Researcher: The target is dihydrolipoamide acyltransferase from Pseudomonadota: MELRIPQSGDAVTEVQLVEWHVADGAEVKEGDVVYSIESEKAVIDIEAPAAGKVKIIEQAGAFLAIGHLVGSVA

The starting nanobody is: QVQLVESGGGVVQPGRSLRLSCAASGFTVYGTNMGWYRQAPGKQRELVASIRLGSDYTNYADSVKGRFTISRDNSKNTMYLQMNSLKPEDTAVYYCARLAGYAGDEDGWNFYWGQGTQVTVSS

Predicted complex (target, then binder):
């Protein structure tokens, strides 16, 4: 399962990846919070879409376009 | 199931106040980031106010700073928006949102939304 920056507002084209809540390689369950983004001054928590092991590709602090691949769950 | 139910909207004169409520079920309001959004006819839905999980850390759109206050009551699992000094340009449907959701949602919007409550400010 790919982890990509979701759309978070009609005019939003880029967000900041603020924080990973899990370590690279951590096991997660569906619905666990894995990372957060900041969009339009709101922090949004992004949940795992399935159980599995997290692979982190992008680091916290980066400014990323909508749809950018940031990690995976497998 | 996550559910959000807004209430407290209505028709008011300019300069008056309203308090919107967002009753939540299926999660705790304190344990998640929350927000209020609004959409006026023919306009994009916009953030009005947000509050961080586990804290009193809040943000506001410039157009409402000093007039609106976001808050929550953890004992009632309810979020509020106190709207003071209302203006005709505040007329919109107001939505509360749980600012959490799955990565990779194909529909693009990654939140849980209420059904909305209408606020109309007119003389």
């Amino acid at each position: 399962m790919e982890l990509r920056i979701p759309q978070s507002g009609d005019a939003v084209t880029e967000v900041q990846l603020v924080e990973w809540h899990v370590a690279d390689g951590a096991e997660v369950k569906e619905g666990d919070v894995v990372y957060s983004i900041e969009s339009e001054k709101a922090v949004i928590d992004i949940e795992a879409p399935a159980a599995g092991k997290v692979k982190i590709i992008e680091q916290a602090g980066a400014f990323l376009a909508i749809g950018h691949l940031v990690g995976s769950v497998a | 199931q996550v559910q959000l139910v807004e209430s407290g909207g209505g028709v008011v004169q300019p300069g008056r106040s309203l308090r919107l409520s967002c009753a939540a079920s299926g999660f705790t309001v304190y344990g998640t980031n929350m927000g209020w959004y609004r959409q006026a006819p023919g306009k994009q839905r916009e953030l009005v106010a947000s509050i961080r999980l586990g804290s009193d850390y809040t943000n506001y759109a410039d157009s409402v700073k000093g007039r609106f206050t976001i808050s929550r009551d953890n004992s009632k699992n309810t979020m509020y928006l106190q709207m003071n000094s209302l203006k005709p340009e505040d007329t919109a449907v107001y939505y509360c949102a749980r600012l959490a959701g799955y990565a990779g949602d194909e529909d693009g919007w990654n939140f849980y939304w209420g059904q909305g409550t209408q606020v109309t400010v007119s003389s």

Modeller: Every structure and outcome here is computed, and none has been confirmed by experiment.

Researcher: With each chain numbered sequentially, the first step makes the binder replacements S50A and Y102F. In CDR2, S50 hydrogen-bonds to the backbone of target K41 and touches A42. In CDR3, Y102 rests against target E30, E47, A48 and P49. Is this variant predicted to bind less well than the start, our template?

Modeller: Yes, less well. It has no reliable modelled placement, so its contacts are unknown. Each replacement removes a hydroxyl, and losing the serine's hydrogen bond may matter, but their effects cannot be separated.

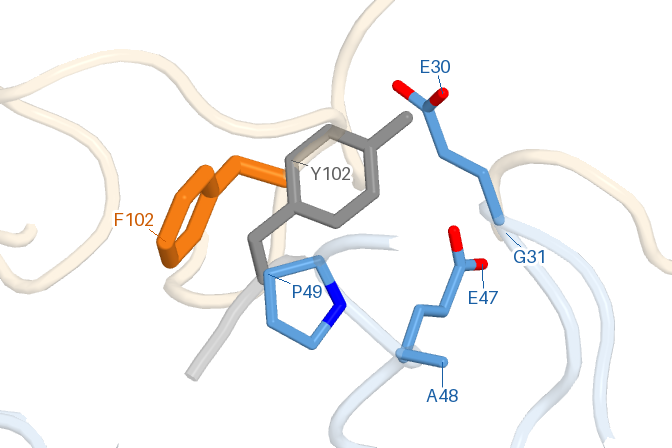
Y102F near target E30, E47, A48 and P49, with the old side chain gray, the new one orange and target residues blue. Only one of the repeated predictions is pictured each time, with dashes for its possible hydrogen bonds; the text follows the consensus of the predictions, so the two can differ.

Researcher: Next come G104N and F111L in CDR3. G104 grazes target R4, while F111 lies against target S8 and I44. Is that an improvement or a regression in predicted binding?

Modeller: A regression, so the template stays. The docking becomes uncertain. Asparagine might restrict the loop, or leucine might cover target I44 less fully.

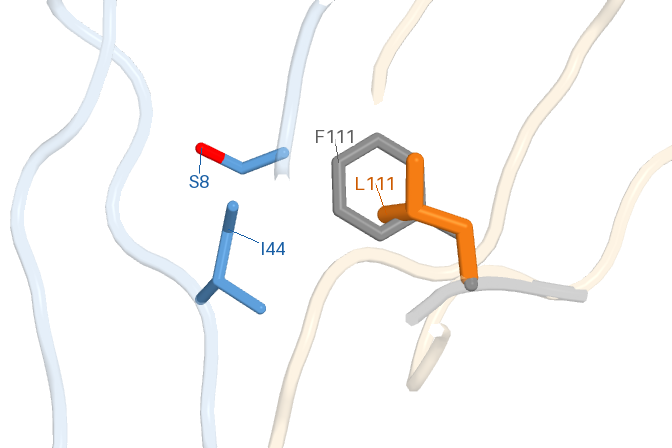
F111L near target S8 and I44, with the variant laid onto the earlier design's pose.

Researcher: Y102H and F111A change the rings beside target E47 and I44, respectively. True or false: together they weaken predicted binding.

Modeller: False; it barely shifts, and the template is kept. H102 only brushes target E47, and A111 has no lasting contact. Binder N33 stops packing against target V43. Binder W109 loses target G9 and its hydrogen bond to D10 but reaches I44, perhaps standing in for the missing phenylalanine.

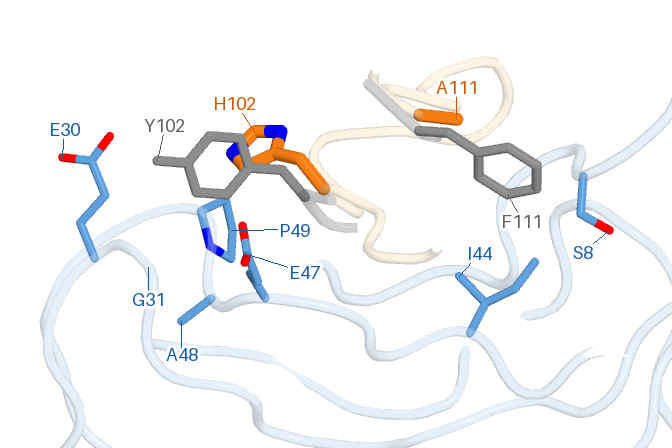
Y102H and F111A with target S8, E30, I44, E47 and P49.

Researcher: G108 in CDR3 only skims target Q7. Could G108Y give the binder a tighter hold?

Modeller: No, the predicted hold is looser, and no dependable binding arrangement emerges. The loop may need glycine's flexibility or lack room for a ring, but there are no contacts to judge by.

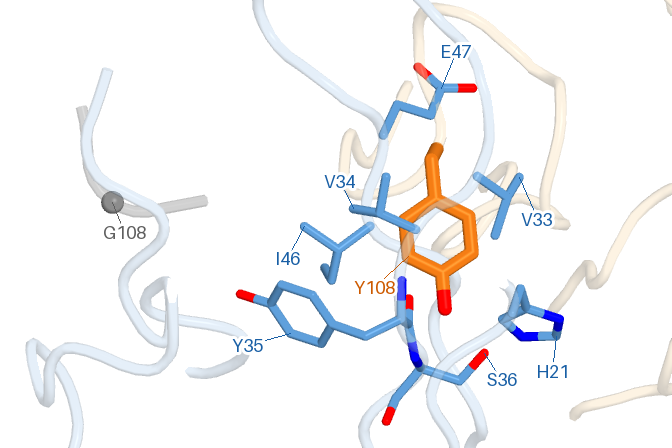
G108Y laid onto the earlier design's pose, with target H21, V33, Y35, I46 and E47.

Researcher: N33 in CDR1 touches target V43 and hydrogen-bonds to its backbone and to D45. After N33W, does the binder attach better than before?

Modeller: No, it is expected to attach less well, and its position on the target is unresolved. Tryptophan is probably too bulky here and cannot reproduce asparagine's hydrogen bonds.

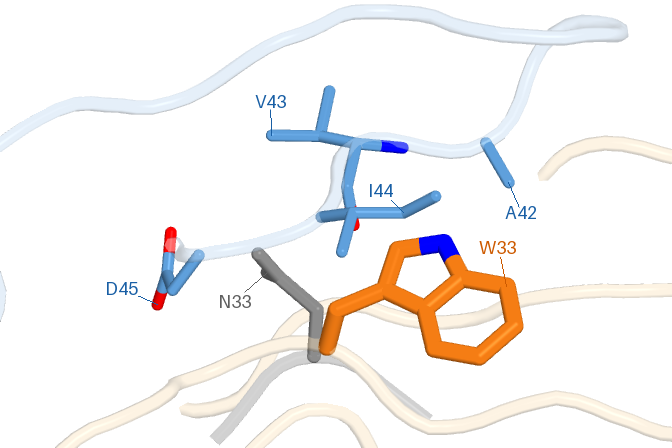
N33W laid onto the earlier design's pose, beside target A42, V43, I44 and D45.

Researcher: L53 in CDR2 makes only glancing contact with target D45. Tell me what L53R does to affinity.

Modeller: It raises predicted affinity greatly, and this variant becomes the template. R53 forms a salt bridge with target D45, and the backbone of binder Y60 gains a hydrogen bond to target K41. The likely reason is that a long, positive side chain can pair with an acid to which leucine offers little.

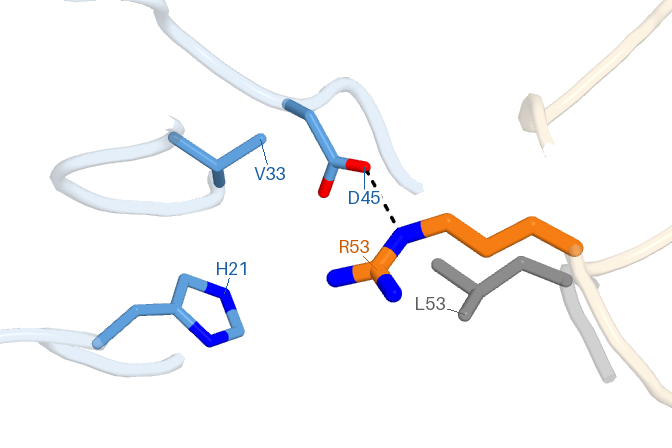
L53R beside target H21, V33 and D45.

Researcher: The next step combines R98Q and Y102F in CDR3. R98 forms a salt bridge with target E47, and Y102 lies against target E47, A48 and P49. Does this variant bind less well than the new template?

Modeller: Yes, less well in the prediction. Q98 makes no stable contact, F102 keeps target E47 and A48 but loses P49, and binder Q44 leaves target A11. The missing salt bridge is a plausible cause, though Y102F may contribute.

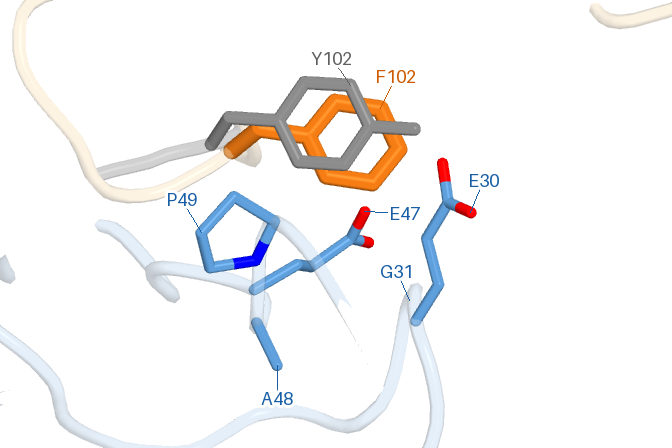
Y102F beside target E30, E47, A48 and P49.

Researcher: A103 in CDR3 touches target L3 and pairs backbone to backbone with E47. Is A103T an improvement or a regression?

Modeller: A regression in modelled binding. T103 loses both contacts and merely grazes target R4 and P6. Its branched side chain probably fits poorly where alanine's methyl sits, pulling the backbones apart.

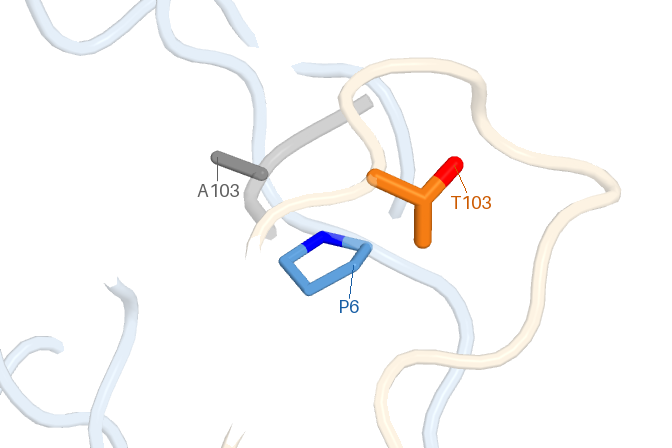
A103T near target P6, with the old binder laid onto the new pose.

Researcher: Now take N33S with W109I. N33 hydrogen-bonds to target V43 and D45. W109, in CDR3, covers target S8, G9 and D10 and hydrogen-bonds to D10. True or false: the pair makes a weaker binder.

Modeller: False, it is predicted to be stronger, and both replacements enter the template. S33 bonds to target D45 through both backbone and side chain. I109 rests on target P6 and pairs with the backbone of Q7. Binder R52 gains a salt bridge to target E19, and binder R53 meets target H21 and V33, while framework Q44 and R45 give up their contacts around target D10 and A11. The smaller residues may let the binder settle differently, but neither can be credited alone.

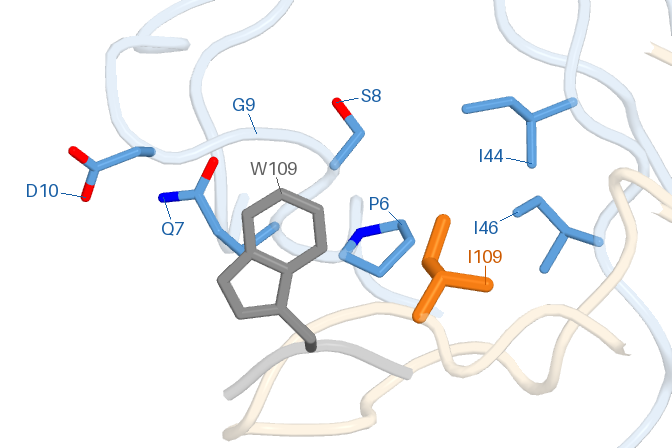
W109I among target P6, Q7, S8, D10 and I44.

Researcher: Binder R98 still has its salt bridge to target E47. Could R98H tighten the hold?

Modeller: No, the computed hold is looser. H98 hardly reaches target E47, although binder S33 picks up target V43. Histidine is shorter and mostly uncharged, so this result, consistent with the glutamine variant, suggests the position needs arginine's reach and charge.

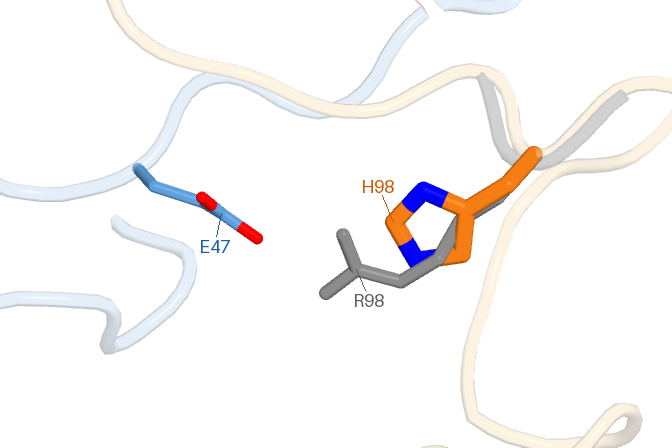
R98H beside target E47.

Researcher: In this template, binder F111 sits against target I44. After F111V, does the binder attach better?

Modeller: No, it is predicted to attach far less well. V111 keeps no consistent contact, and binder I109 loses its backbone bond to target Q7, though binder L47 gains target A42. Valine seems too short to reach target I44, and the gap may unsettle the neighbouring loop.

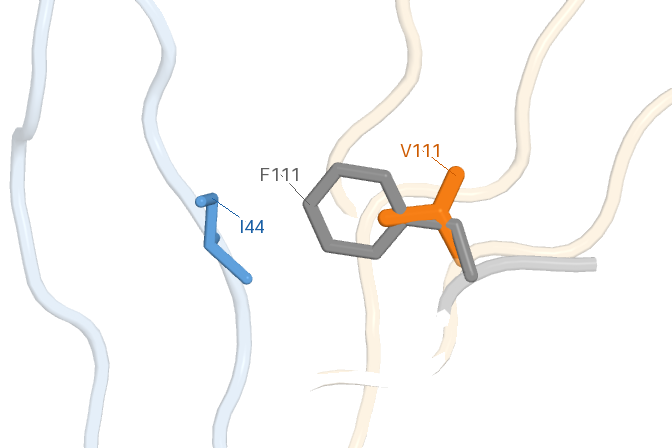
F111V beside target I44.

Researcher: G101 in CDR3 makes backbone hydrogen bonds with the backbones of target D45 and E47. What does G101E do to affinity?

Modeller: It lowers predicted affinity sharply. E101 keeps those bonds and touches target P6 and I46, and binder A103 gains target P49. However, binder L99 and A100 lose their packing against target I44 and D45, respectively. Wedging an acid against nonpolar residues beside an already acidic strand probably costs more than the added contacts return.

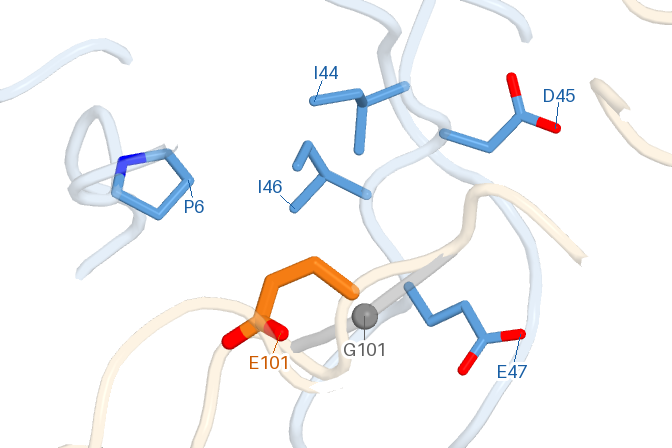
G101E among target P6, I44, D45, I46 and E47.

Researcher: This step makes F111L alone, again replacing the ring against target I44. Does it bind less well than the template?

Modeller: Yes, less well as modelled, though the drop is smaller than with valine. L111 just brushes target I44, and binder L47 again gains target A42. Being hydrophobic is apparently not enough without the ring's reach.

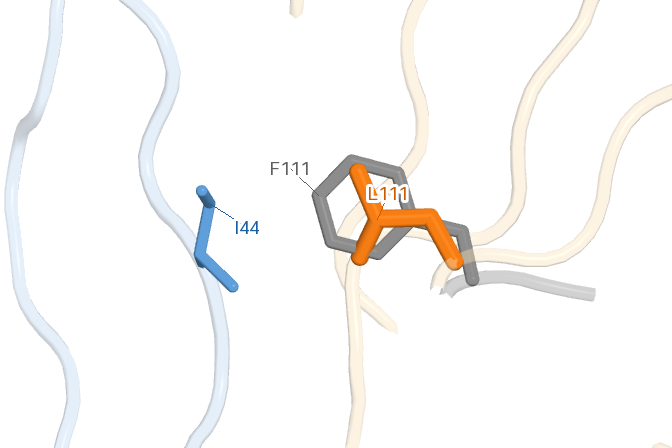
F111L beside target I44.

Researcher: Next are T32A and Y102K. T32 in CDR1 skims target D45, and Y102 lies against target E47, A48 and P49. Improvement or regression?

Modeller: An improvement in predicted binding, and both join the template. A32 still only skims target D45, while K102 trades the ring's packing for a salt bridge with target E30. Binder Y112 gains a hydrogen bond to target E47, and binder R53 leaves target H21. The new charge pair is the likeliest explanation, but no variant separates it from T32A.

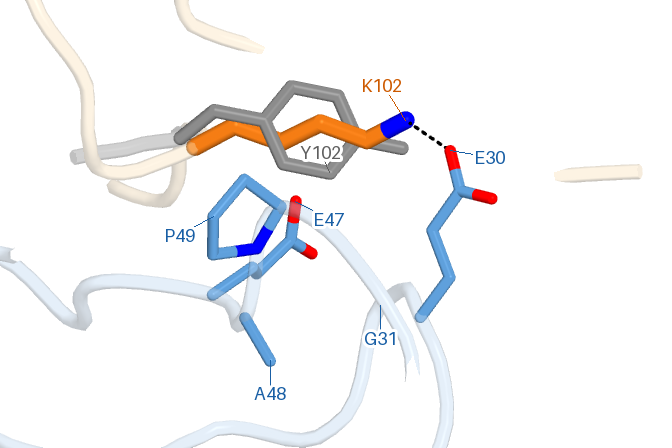
Y102K near target E30, E47, A48 and P49.

Researcher: Y112K replaces the CDR3 tyrosine that now hydrogen-bonds to target E47. True or false: it weakens binding.

Modeller: False; predicted binding hardly moves, and the template stays. K112 finds no regular partner, while binder I109 adds contact with target S8. The tyrosine's bond appears dispensable, and a lysine near an acid does not necessarily form a salt bridge.

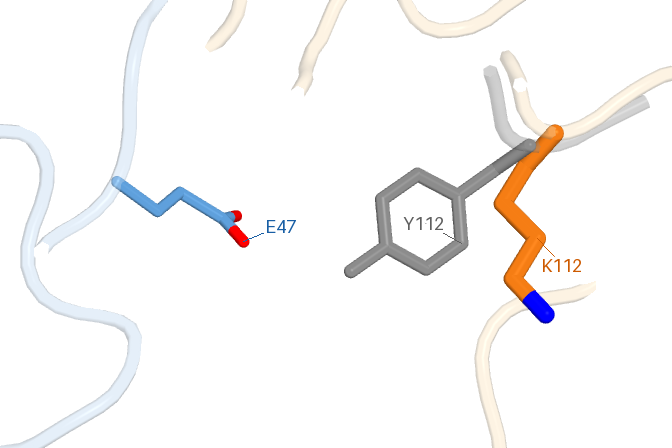
Y112K near target E47.

Researcher: Consider D105S with I109L in CDR3. D105 has no persistent target contact. I109 touches target P6 and I44 and pairs with the backbone of Q7. Could these give a tighter hold?

Modeller: No, the expected hold stays similar, so neither is carried forward. S105 also lacks a partner. L109 keeps isoleucine's contacts and adds target S8 and I46 without evident benefit, suggesting either aliphatic side chain can serve.

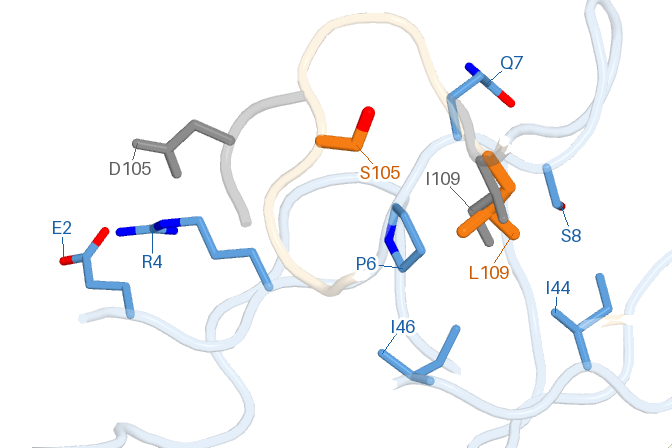
I109L and D105S with target R4, P6, Q7, S8, I44 and I46.

Researcher: Which design ranks highest overall?

Modeller: The template carrying T32A, N33S, L53R, Y102K and W109I, which is predicted to bind far better than the start: QVQLVESGGGVVQPGRSLRLSCAASGFTVYGASMGWYRQAPGKQRELVASIRRGSDYTNYADSVKGRFTISRDNSKNTMYLQMNSLKPEDTAVYYCARLAGKAGDEDGINFYWGQGTQVTVSS

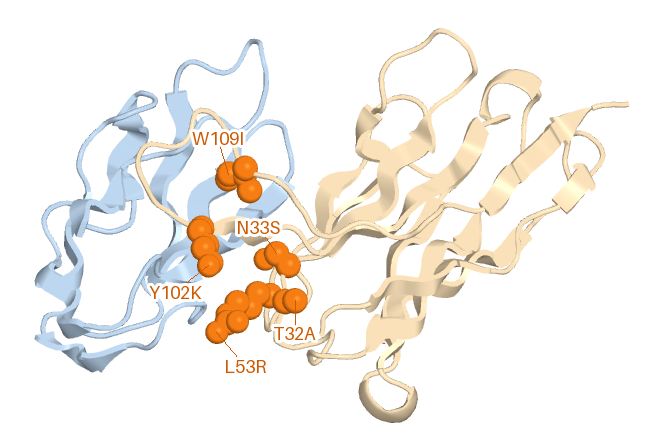
The whole final complex, with the target pale blue, the binder pale orange and side chains that differ from the start as orange spheres.

Researcher: What does this target want from a binder?

Modeller: The predictions favor a CDR3 that pairs with the target strand at D45 and E47 through the backbones of binder L99, G101 and A103, with glycine at 101 and alanine at 103 keeping the fit close. They also favor long, positive side chains that reach the target's acids: R53 near target D45, R98 at target E47 and, less certainly, K102 at target E30. Binder R52 pairs with target E19, and binder S50, N59 and D62 engage target K41, though none of these four is varied alone.

Against target I44, the predictions prefer phenylalanine at binder 111, alongside isoleucine or leucine at 109. Shrinking 111 is tolerated only in a variant where binder W109 reaches that spot. A small hydrogen-bonding residue suits binder 33.

In the binder, they argue against large rings at 33 or 108, an acid at 101, threonine at 103 and losing the arginine at 98. Positions 105 and 112 appear more forgiving.